The binder, a nanobody, covered a surface of helices, strands and loops, including the C-terminal tail, on 4a-hydroxytetrahydrobiopterin dehydratase from a Flavobacteriaceae bacterium. Every structure and every verdict on binding came from computation, not measurement.

Target: MTLYTSNTYAIALEEAAEHWHWLNGALNAEFLFLDFKEAFAFMQQVANLAENHQHHPDWQNIYNKVQIRLHTHDQKAVTDLDIELAKSISALYEKLISAKI

Starting binder: QVQLQESGGGLVQAGGSLRLSCAASGNIYGVLGTGWYRQAPGKEREFVAGISIFGSIKYADSVKGRFTISRDNAKNTVYLQMNSLKPEDTAVYYCAVIKVASRRELELYEYWGQGTQVTVSS

Predicted starting complex, target first:
């Protein structure tokens, strides 16, 4: 299991690094939607990804905003589990908002 | 940034139909929803119909059952099919999108087309 640092996380994330930043030993992202129902629909899809990965976020929803924090509790670090889930979440988001009107 | 061009407006008799198109070009990244609005002379602009990135559709009560919004992502175009038109539907119809500017942008921006005139004669 690879442990990541503030200097190594972004390379591992590849294009997903556009969405995630390092804060307090975790990967952090924020996603904005039209309203509460749209934000919650995104969260439902993220929940499916989390179940598939068997790795779950620390997250919150404030109206149209979804804030996601990823780290591995038992390692007290960012690991491959966090990187892979972050990439999946970013891919989901990009599929939703790229090249659509 | 994104540019929106409406088309399909014109003069039609009451009971007739028109299909409006909103073609998007330029930077279409981050669109969360697209909608139609209208403004009659001396009145405020009002919401007509909208479609979100999740496919959620909303209509103003005054147009429900008569108007249908749809989307063709391959053509970057949103349509408004307007049936059973009434003189009260006479207005300039505007297409608008709500989007984020970039992957790190945490604010919503509105972008509007120039509008297309719809005139329904009695």
């Amino acid at each position: 299991m690879t442990l990541y640092t503030s200097n190594t996380y972004a390379i591992a994330l590849e294009e997903a690094a556009e969405h995630w930043h390092w804060l307090n030993g975790a990967l952090n992202a924020e996603f904005l939607f039209l309203d509460f129902k749209e934000a919650f629909a995104f969260m439902q899809q993220v929940a499916n990804l989390a179940e598939n990965h068997q790795h779950h976020p620390d997250w919150q929803n404030i109206y149209n905003k979804v804030q996601i924090r990823l780290h591995t509790h038992d390692q007290k670090a960012v690991t491959d589990l966090d990187i892979e889930l972050a990439k999946s979440i970013s891919a989901l988001y990009e599929k939703l908002i790229s090249a659509k009107i | 940034q994104v540019q929106l061009q409406e088309s399909g407006g014109g003069l039609v008799q009451a009971g007739g139909s028109l299909r409006l198109s909103c073609a998007a070009s330029g930077n279409i990244y981050g669109v969360l929803g697209t909608g139609w609005y209208r403004q009659a002379p001396g009145k405020e602009r009002e919401f007509v119909a909208g479609i979100s990135i999740f496919g959620s559709i909303k209509y103003a009560d005054s147009v429900k059952g008569r108007f249908t919004i749809s989307r063709d992502n391959a053509k970057n175009t949103v349509y408004l099919q307007m049936n059973s038109l009434k003189p009260e539907d006479t207005a300039v119809y505007y297409c608008a999108v709500i989007k984020v500017a970039s992957r790190r942008e945490l604010e919503l921006y509105e972008y509007w087309g120039q509008g297309t005139q719809v005139t329904v004669s009695s």

Numbering ran sequentially along each chain rather than by an antibody scheme. Each variant was made from, and compared with, the incumbent, the best design up to that point.

The change p.Leu106Pro replaced a CDR3 leucine that rested against target Glu30. In summary, it was predicted to be neutral. Proline kept that contact and added target Leu32, without evident benefit.

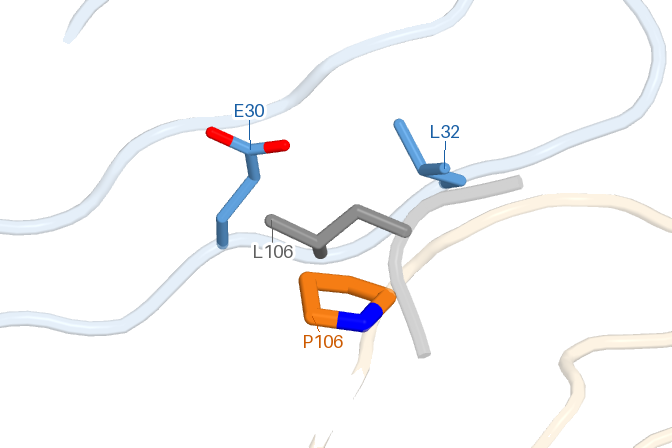
The p.Leu106Pro site with target Glu30 and Leu32, showing the old side chain in gray, the new in orange and target residues in blue. Only one of the repeated predictions is pictured each time, with dashes for its possible hydrogen bonds; the text follows the consensus of the predictions, so the two can differ.

In CDR1, p.Val31Leu lengthened a side chain touching the target's terminal Ile101. With it in the binder, predicted affinity fell. Leucine still met Ile101, but binder Arg71 lost its hydrogen bond to that residue's backbone, suggesting that the extra bulk shifted the tail.

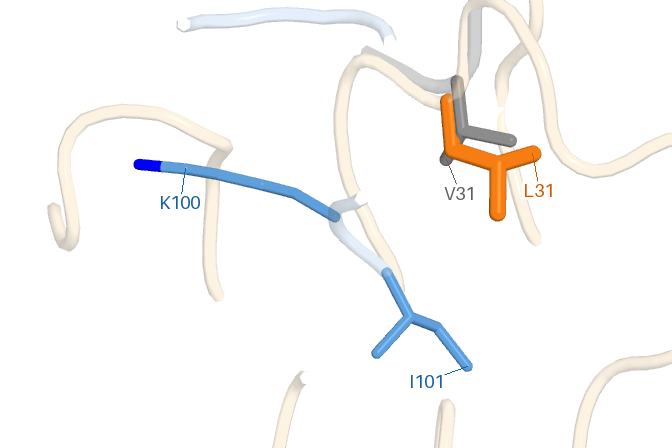
The p.Val31Leu site with target Lys100 and Ile101.

The pair p.Ser52Gly/p.Leu106Pro removed a CDR2 hydroxyl bonded to target Glu38 and the leucine on target Glu30. According to the prediction, the binder held the target about as well. Pro106 again met target Glu30 and Leu32. Gly52 made little contact, but binder Ser56 and the backbones of Ile53 and Phe54 now bonded to Glu38, probably compensating.

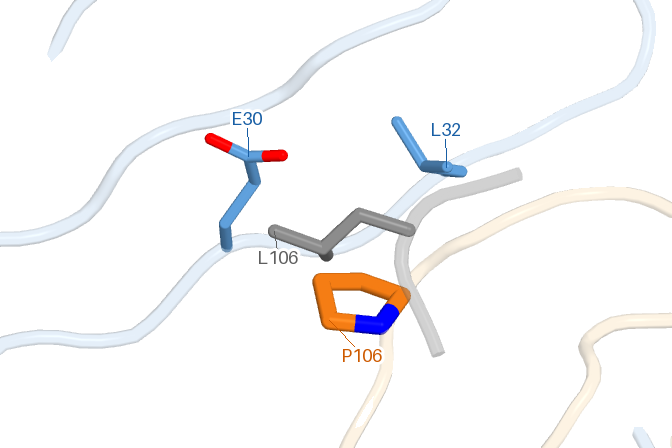
The p.Leu106Pro site with target Glu30 and Leu32.

The variant p.Ser52Asn/p.Glu110Met altered the same partner of target Glu38 and a CDR3 glutamate with no stable contact. It was classified as reducing predicted affinity. Asn52 bonded to and pressed against Glu38, Met110 stayed unengaged, and binder Phe54 lost target Phe33 and Phe42. Crowding by asparagine was plausible, though not isolated.

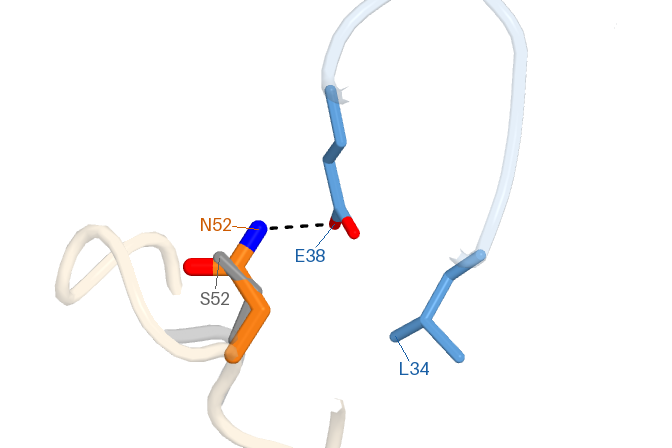
The p.Ser52Asn site with target Leu34 and Glu38.

Next came p.Phe54Lys, at a CDR2 ring lodged among target Phe33, Glu38, Ala41, Phe42 and Leu96. It hurt predicted binding severely. No reliable complex emerged, probably because a flexible, charged chain could not replace a ring in this mostly nonpolar pocket.

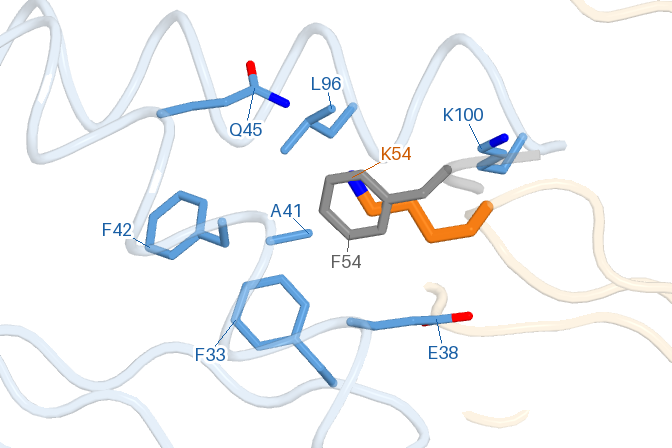
The p.Phe54Lys site with target Phe33, Glu38, Ala41, Phe42 and Leu96.

At the base of CDR3, p.Val97Asn replaced a valine touching target Ile101. The computed result was a setback. Asparagine did not maintain the contact, consistent with the isoleucine needing nonpolar surroundings.

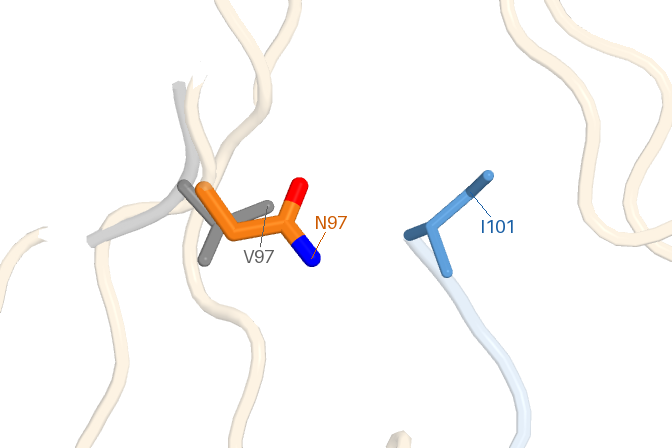
The p.Val97Asn site with target Ile101.

The change p.Ser102Ile affected a CDR3 serine with no lasting hold on the target. Once it was introduced, predicted affinity rose, and this variant became the incumbent. Isoleucine made no stable contact either. Binder Tyr29 gained target Ser98 and binder Ile53 gained target Leu96 and Lys100, while binder Arg103 lost target Glu18 and its salt bridge to Glu94. The benefit seemed indirect, perhaps a reseating of the loops.

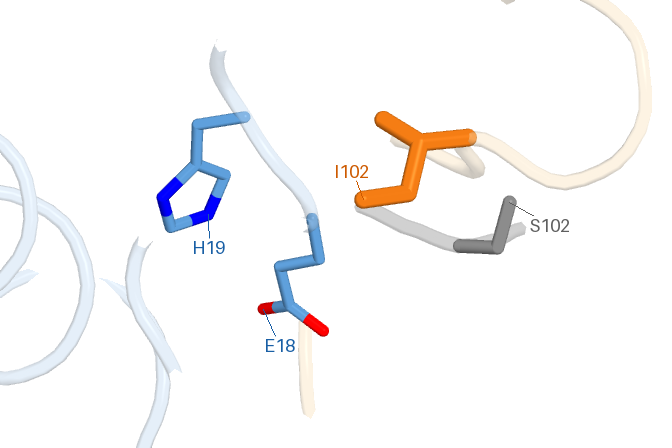
The p.Ser102Ile site with target Glu18 and His19.

Tried alone, p.Ser52Gly again removed the hydroxyl bonded to target Glu38. The prediction left the binder no better or worse at holding on. The backbones of binder Ile53 and Phe54 took up Glu38, apparently substituting for the serine. Contacts around the target's tail also shifted, including loss of the bond from binder Arg71, so that bond was evidently not decisive by itself.

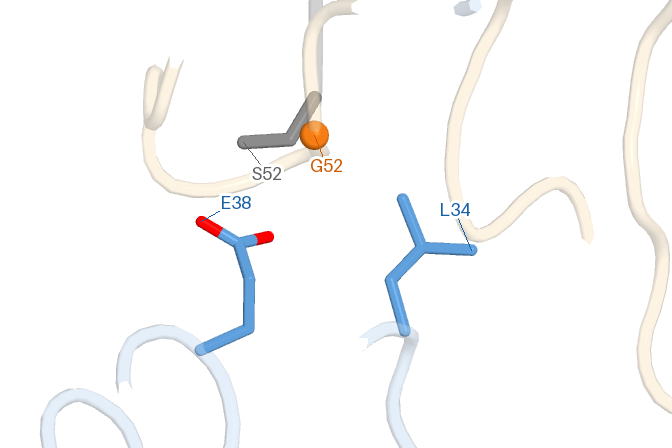
The p.Ser52Gly site with target Leu34 and Glu38.

In CDR1, p.Leu32Trp enlarged a side chain lying against target Phe33 and Leu34. It was classified as strongly reducing predicted affinity. The complex could not be modelled with confidence; the indole was probably too large for the space.

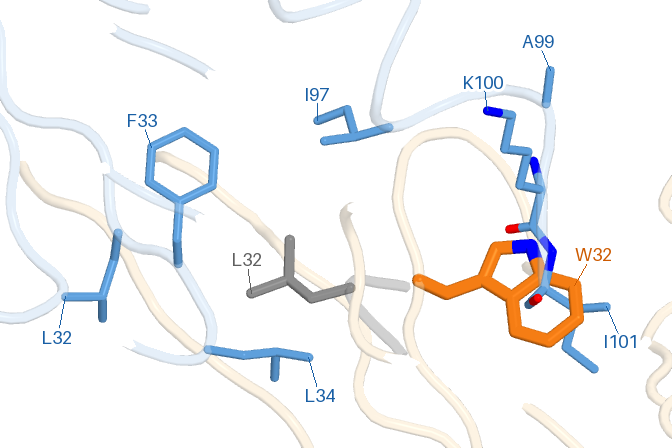
The p.Leu32Trp variant laid onto the earlier pose, with target Phe33, Leu34 and Ile97.

The variant p.Tyr29Leu/p.Leu106Arg replaced a CDR1 tyrosine that bonded to target Glu94 and lay along Ile97 and Ser98, and a leucine now touching target Glu30, Phe31 and Leu32. It hurt predicted binding. Leu29 lost Glu94, Arg106 only grazed Leu32, and binder Arg71 lost its bond to the tail. Either the missing phenol or the reduced packing at 106 could have been responsible.

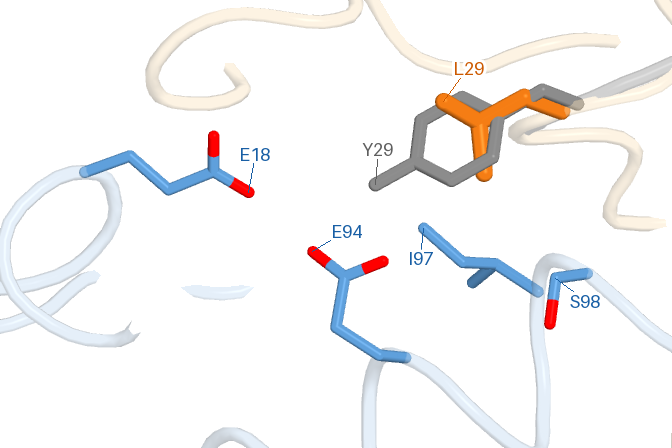
The p.Tyr29Leu site with target Glu94, Ile97 and Ser98.

The change p.Leu106Pro returned, now alongside Ile102, replacing the leucine on target Glu30, Phe31 and Leu32. The computed result was an improvement, and it was carried forward. Proline kept Glu30 and Leu32, while binder Ile102 reached target Glu18 and Ile97 and binder Arg104 reached target His21. Proline's restricted backbone may have positioned the loop in a way that paid off only with isoleucine at 102.

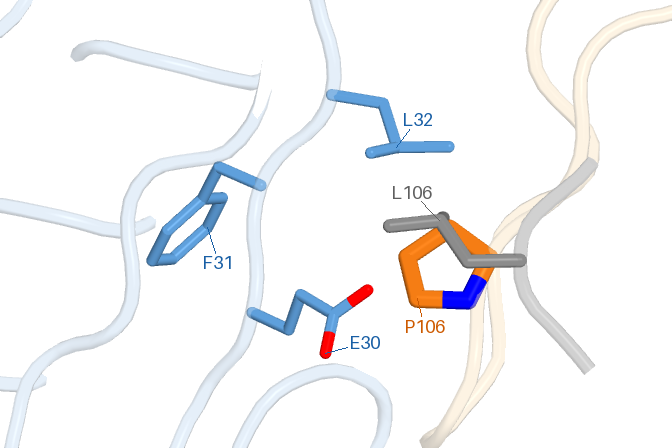
The p.Leu106Pro site with target Glu30, Phe31 and Leu32.

The pair p.Phe54Leu/p.Arg104Pro replaced the ring in the pocket around target Phe42 and the CDR3 arginine on target His21. With both in place, predicted affinity fell sharply. No dependable pose remained. Leucine may have underfilled the pocket, or proline may have distorted CDR3.

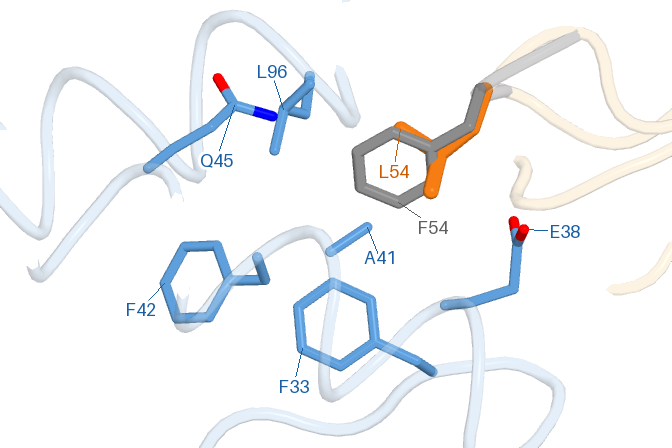
The p.Phe54Leu site, with the variant laid onto the earlier pose, near target Phe33, Phe42 and Leu96.

In CDR3, p.Ile102Lys/p.Glu107Gly changed an isoleucine touching target Glu18, His19 and Ile97 and a glutamate grazing target Leu32. According to the prediction, the binder held the target less well. Lysine found no stable partner despite the nearby Glu18, and glycine still only skimmed Leu32. Lost nonpolar packing was a likely cause, though glycine could also have loosened the loop.

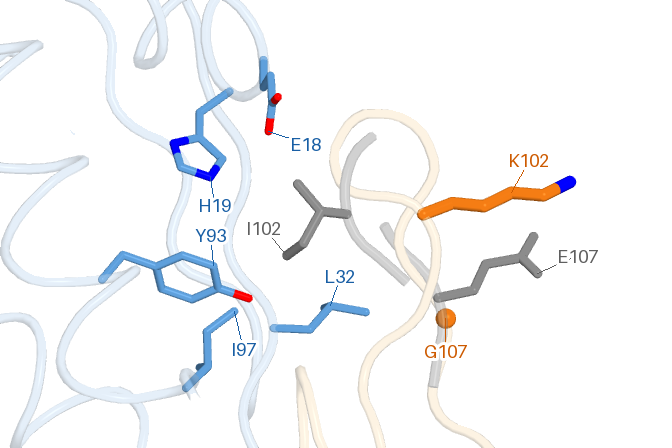
The p.Ile102Lys/p.Glu107Gly sites with target Glu18, His19, Leu32 and Ile97.

The change p.Ser56Ala took the hydroxyl from a CDR2 serine that just brushed target Glu38. It was classified as strongly reducing predicted affinity. No trustworthy pose was found, a result that so slight a contact did not explain.

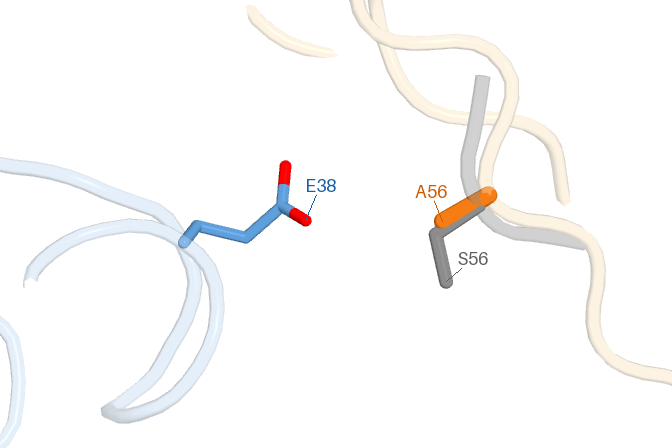
The p.Ser56Ala variant laid onto the earlier pose, with target Glu38.

Then came p.Val31Thr/p.Leu108Trp, at the CDR1 valine on target Ile101 and the CDR3 leucine on target Leu32. It hurt predicted binding badly, leaving no credible complex. Polarity beside Ile101 or bulk beside Leu32 could each have been the cause.

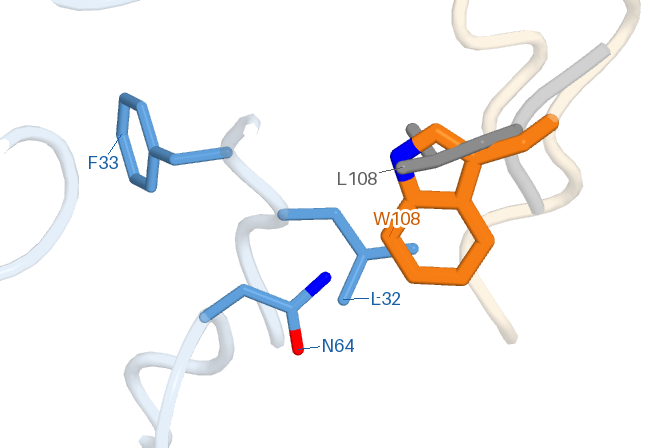
The p.Leu108Trp site, with the variant laid onto the earlier pose, near target Leu32, Phe33 and Asn64.

The pair p.Ser56Ile/p.Glu105Pro replaced the serine beside target Glu38 and a CDR3 glutamate with no persistent contact. In summary, it was a predicted improvement, and both changes entered the incumbent. Ile56 lay against target Lys37 and Pro105 grazed target Glu30, although binder Ile102 lost target Ile97. Packing on the lysine's aliphatic stem, a stiffer CDR3 or removal of a negative charge near Glu30 might each have helped. Position 56 evidently did not require a hydroxyl in this setting.

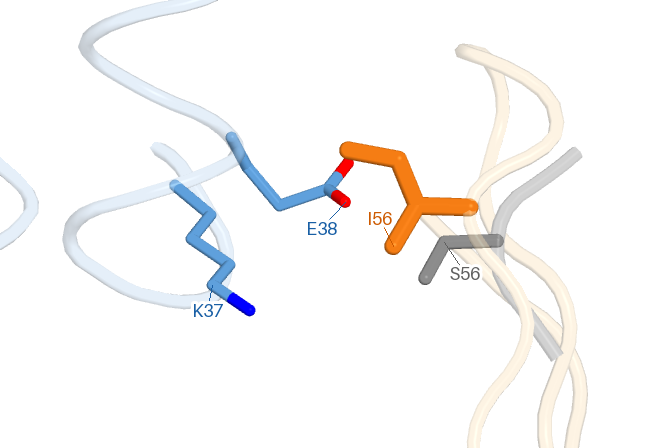
The p.Ser56Ile site with target Lys37 and Glu38.

The change p.Pro105Leu replaced the proline skimming target Glu30. With leucine there, predicted affinity fell. The local contact stayed marginal. Binder Thr34 gained a bond to the backbone of target Ile101 and binder Ile102 regained target Ile97, but binder Ile56 lost target Lys37. Proline therefore seemed to contribute through loop shape, beyond simply lacking a charge.

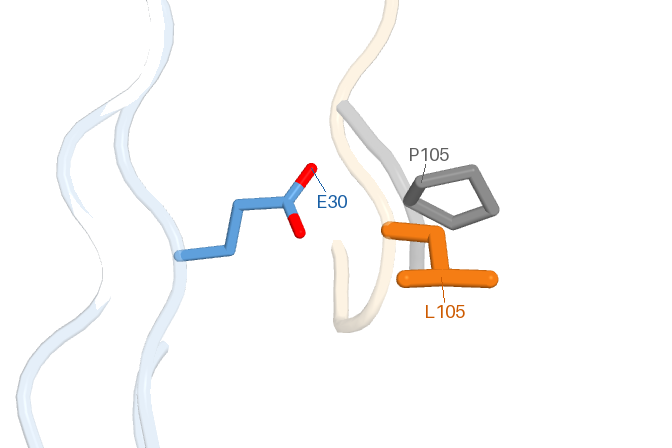
The p.Pro105Leu site with target Glu30.

The variant p.Thr34Ser/p.Pro106Leu changed a CDR1 threonine against target Ile101 and the proline on target Glu30 and Leu32. The prediction made the binder worse at holding the target. Ser34 traded packing for a bond to the Ile101 backbone, which binder Asn73 also gained and Arg71 lost. Leu106 recovered target Phe31, binder Ile102 lost target Tyr93, and binder Arg104 left target His21 for a salt bridge with Glu30. The setback fitted proline's earlier benefit, though the serine may have shared the blame.

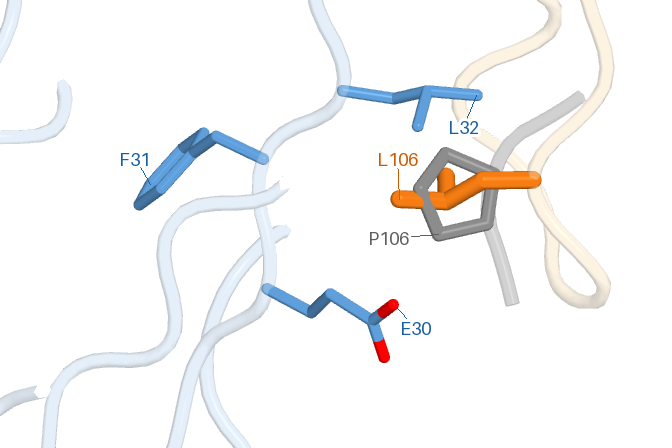
The p.Pro106Leu site with target Glu30, Phe31 and Leu32.

The best design overall carried p.Ser56Ile/p.Ser102Ile/p.Glu105Pro/p.Leu106Pro. It had a confidently modelled interface and was predicted to bind far better than the starting design.

Final binder: QVQLQESGGGLVQAGGSLRLSCAASGNIYGVLGTGWYRQAPGKEREFVAGISIFGIIKYADSVKGRFTISRDNAKNTVYLQMNSLKPEDTAVYYCAVIKVAIRRPPELYEYWGQGTQVTVSS

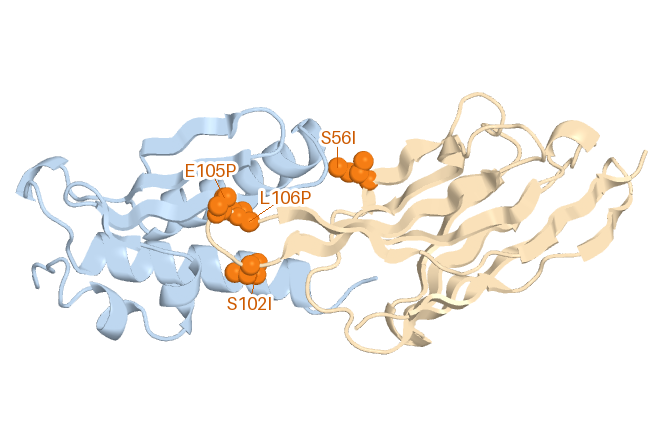
The whole final complex, with the target in pale blue, the binder in pale orange and side chains that differ from the start as orange spheres.

For this target, the predictions favored closely fitted nonpolar contacts. The target's terminal Ile101 was enclosed by binder Ala24, Val31, Thr34, Arg71, Val78 and Val97, with valine preferred at 31 and 97. Binder Phe54 supplied an aromatic ring to the pocket formed by target Phe33, Ala41, Phe42 and Leu96. Medium aliphatic side chains at binder 32 and 108 covered the target's Leu32 to Leu34 stretch.

Polar anchors in the final model linked binder Tyr29 to target Glu94, the binder Gly30 backbone to target Ile97, and binder Lys58 to target Asp35. Binder position 52 accepted serine or glycine beside target Glu38. The predictions also favored isoleucine at binder 102 together with prolines at 105 and 106, and isoleucine at 56, whose benefit was never isolated.

They argued against charge at binder 54, polarity at 97, extra bulk at 31 or 32, alanine at 56 and leucine at 105. Less certainly, since they came in paired changes, they also disfavored asparagine at 52, leucine at 29 or 54, tryptophan at 108 and basic residues at 102 or 106.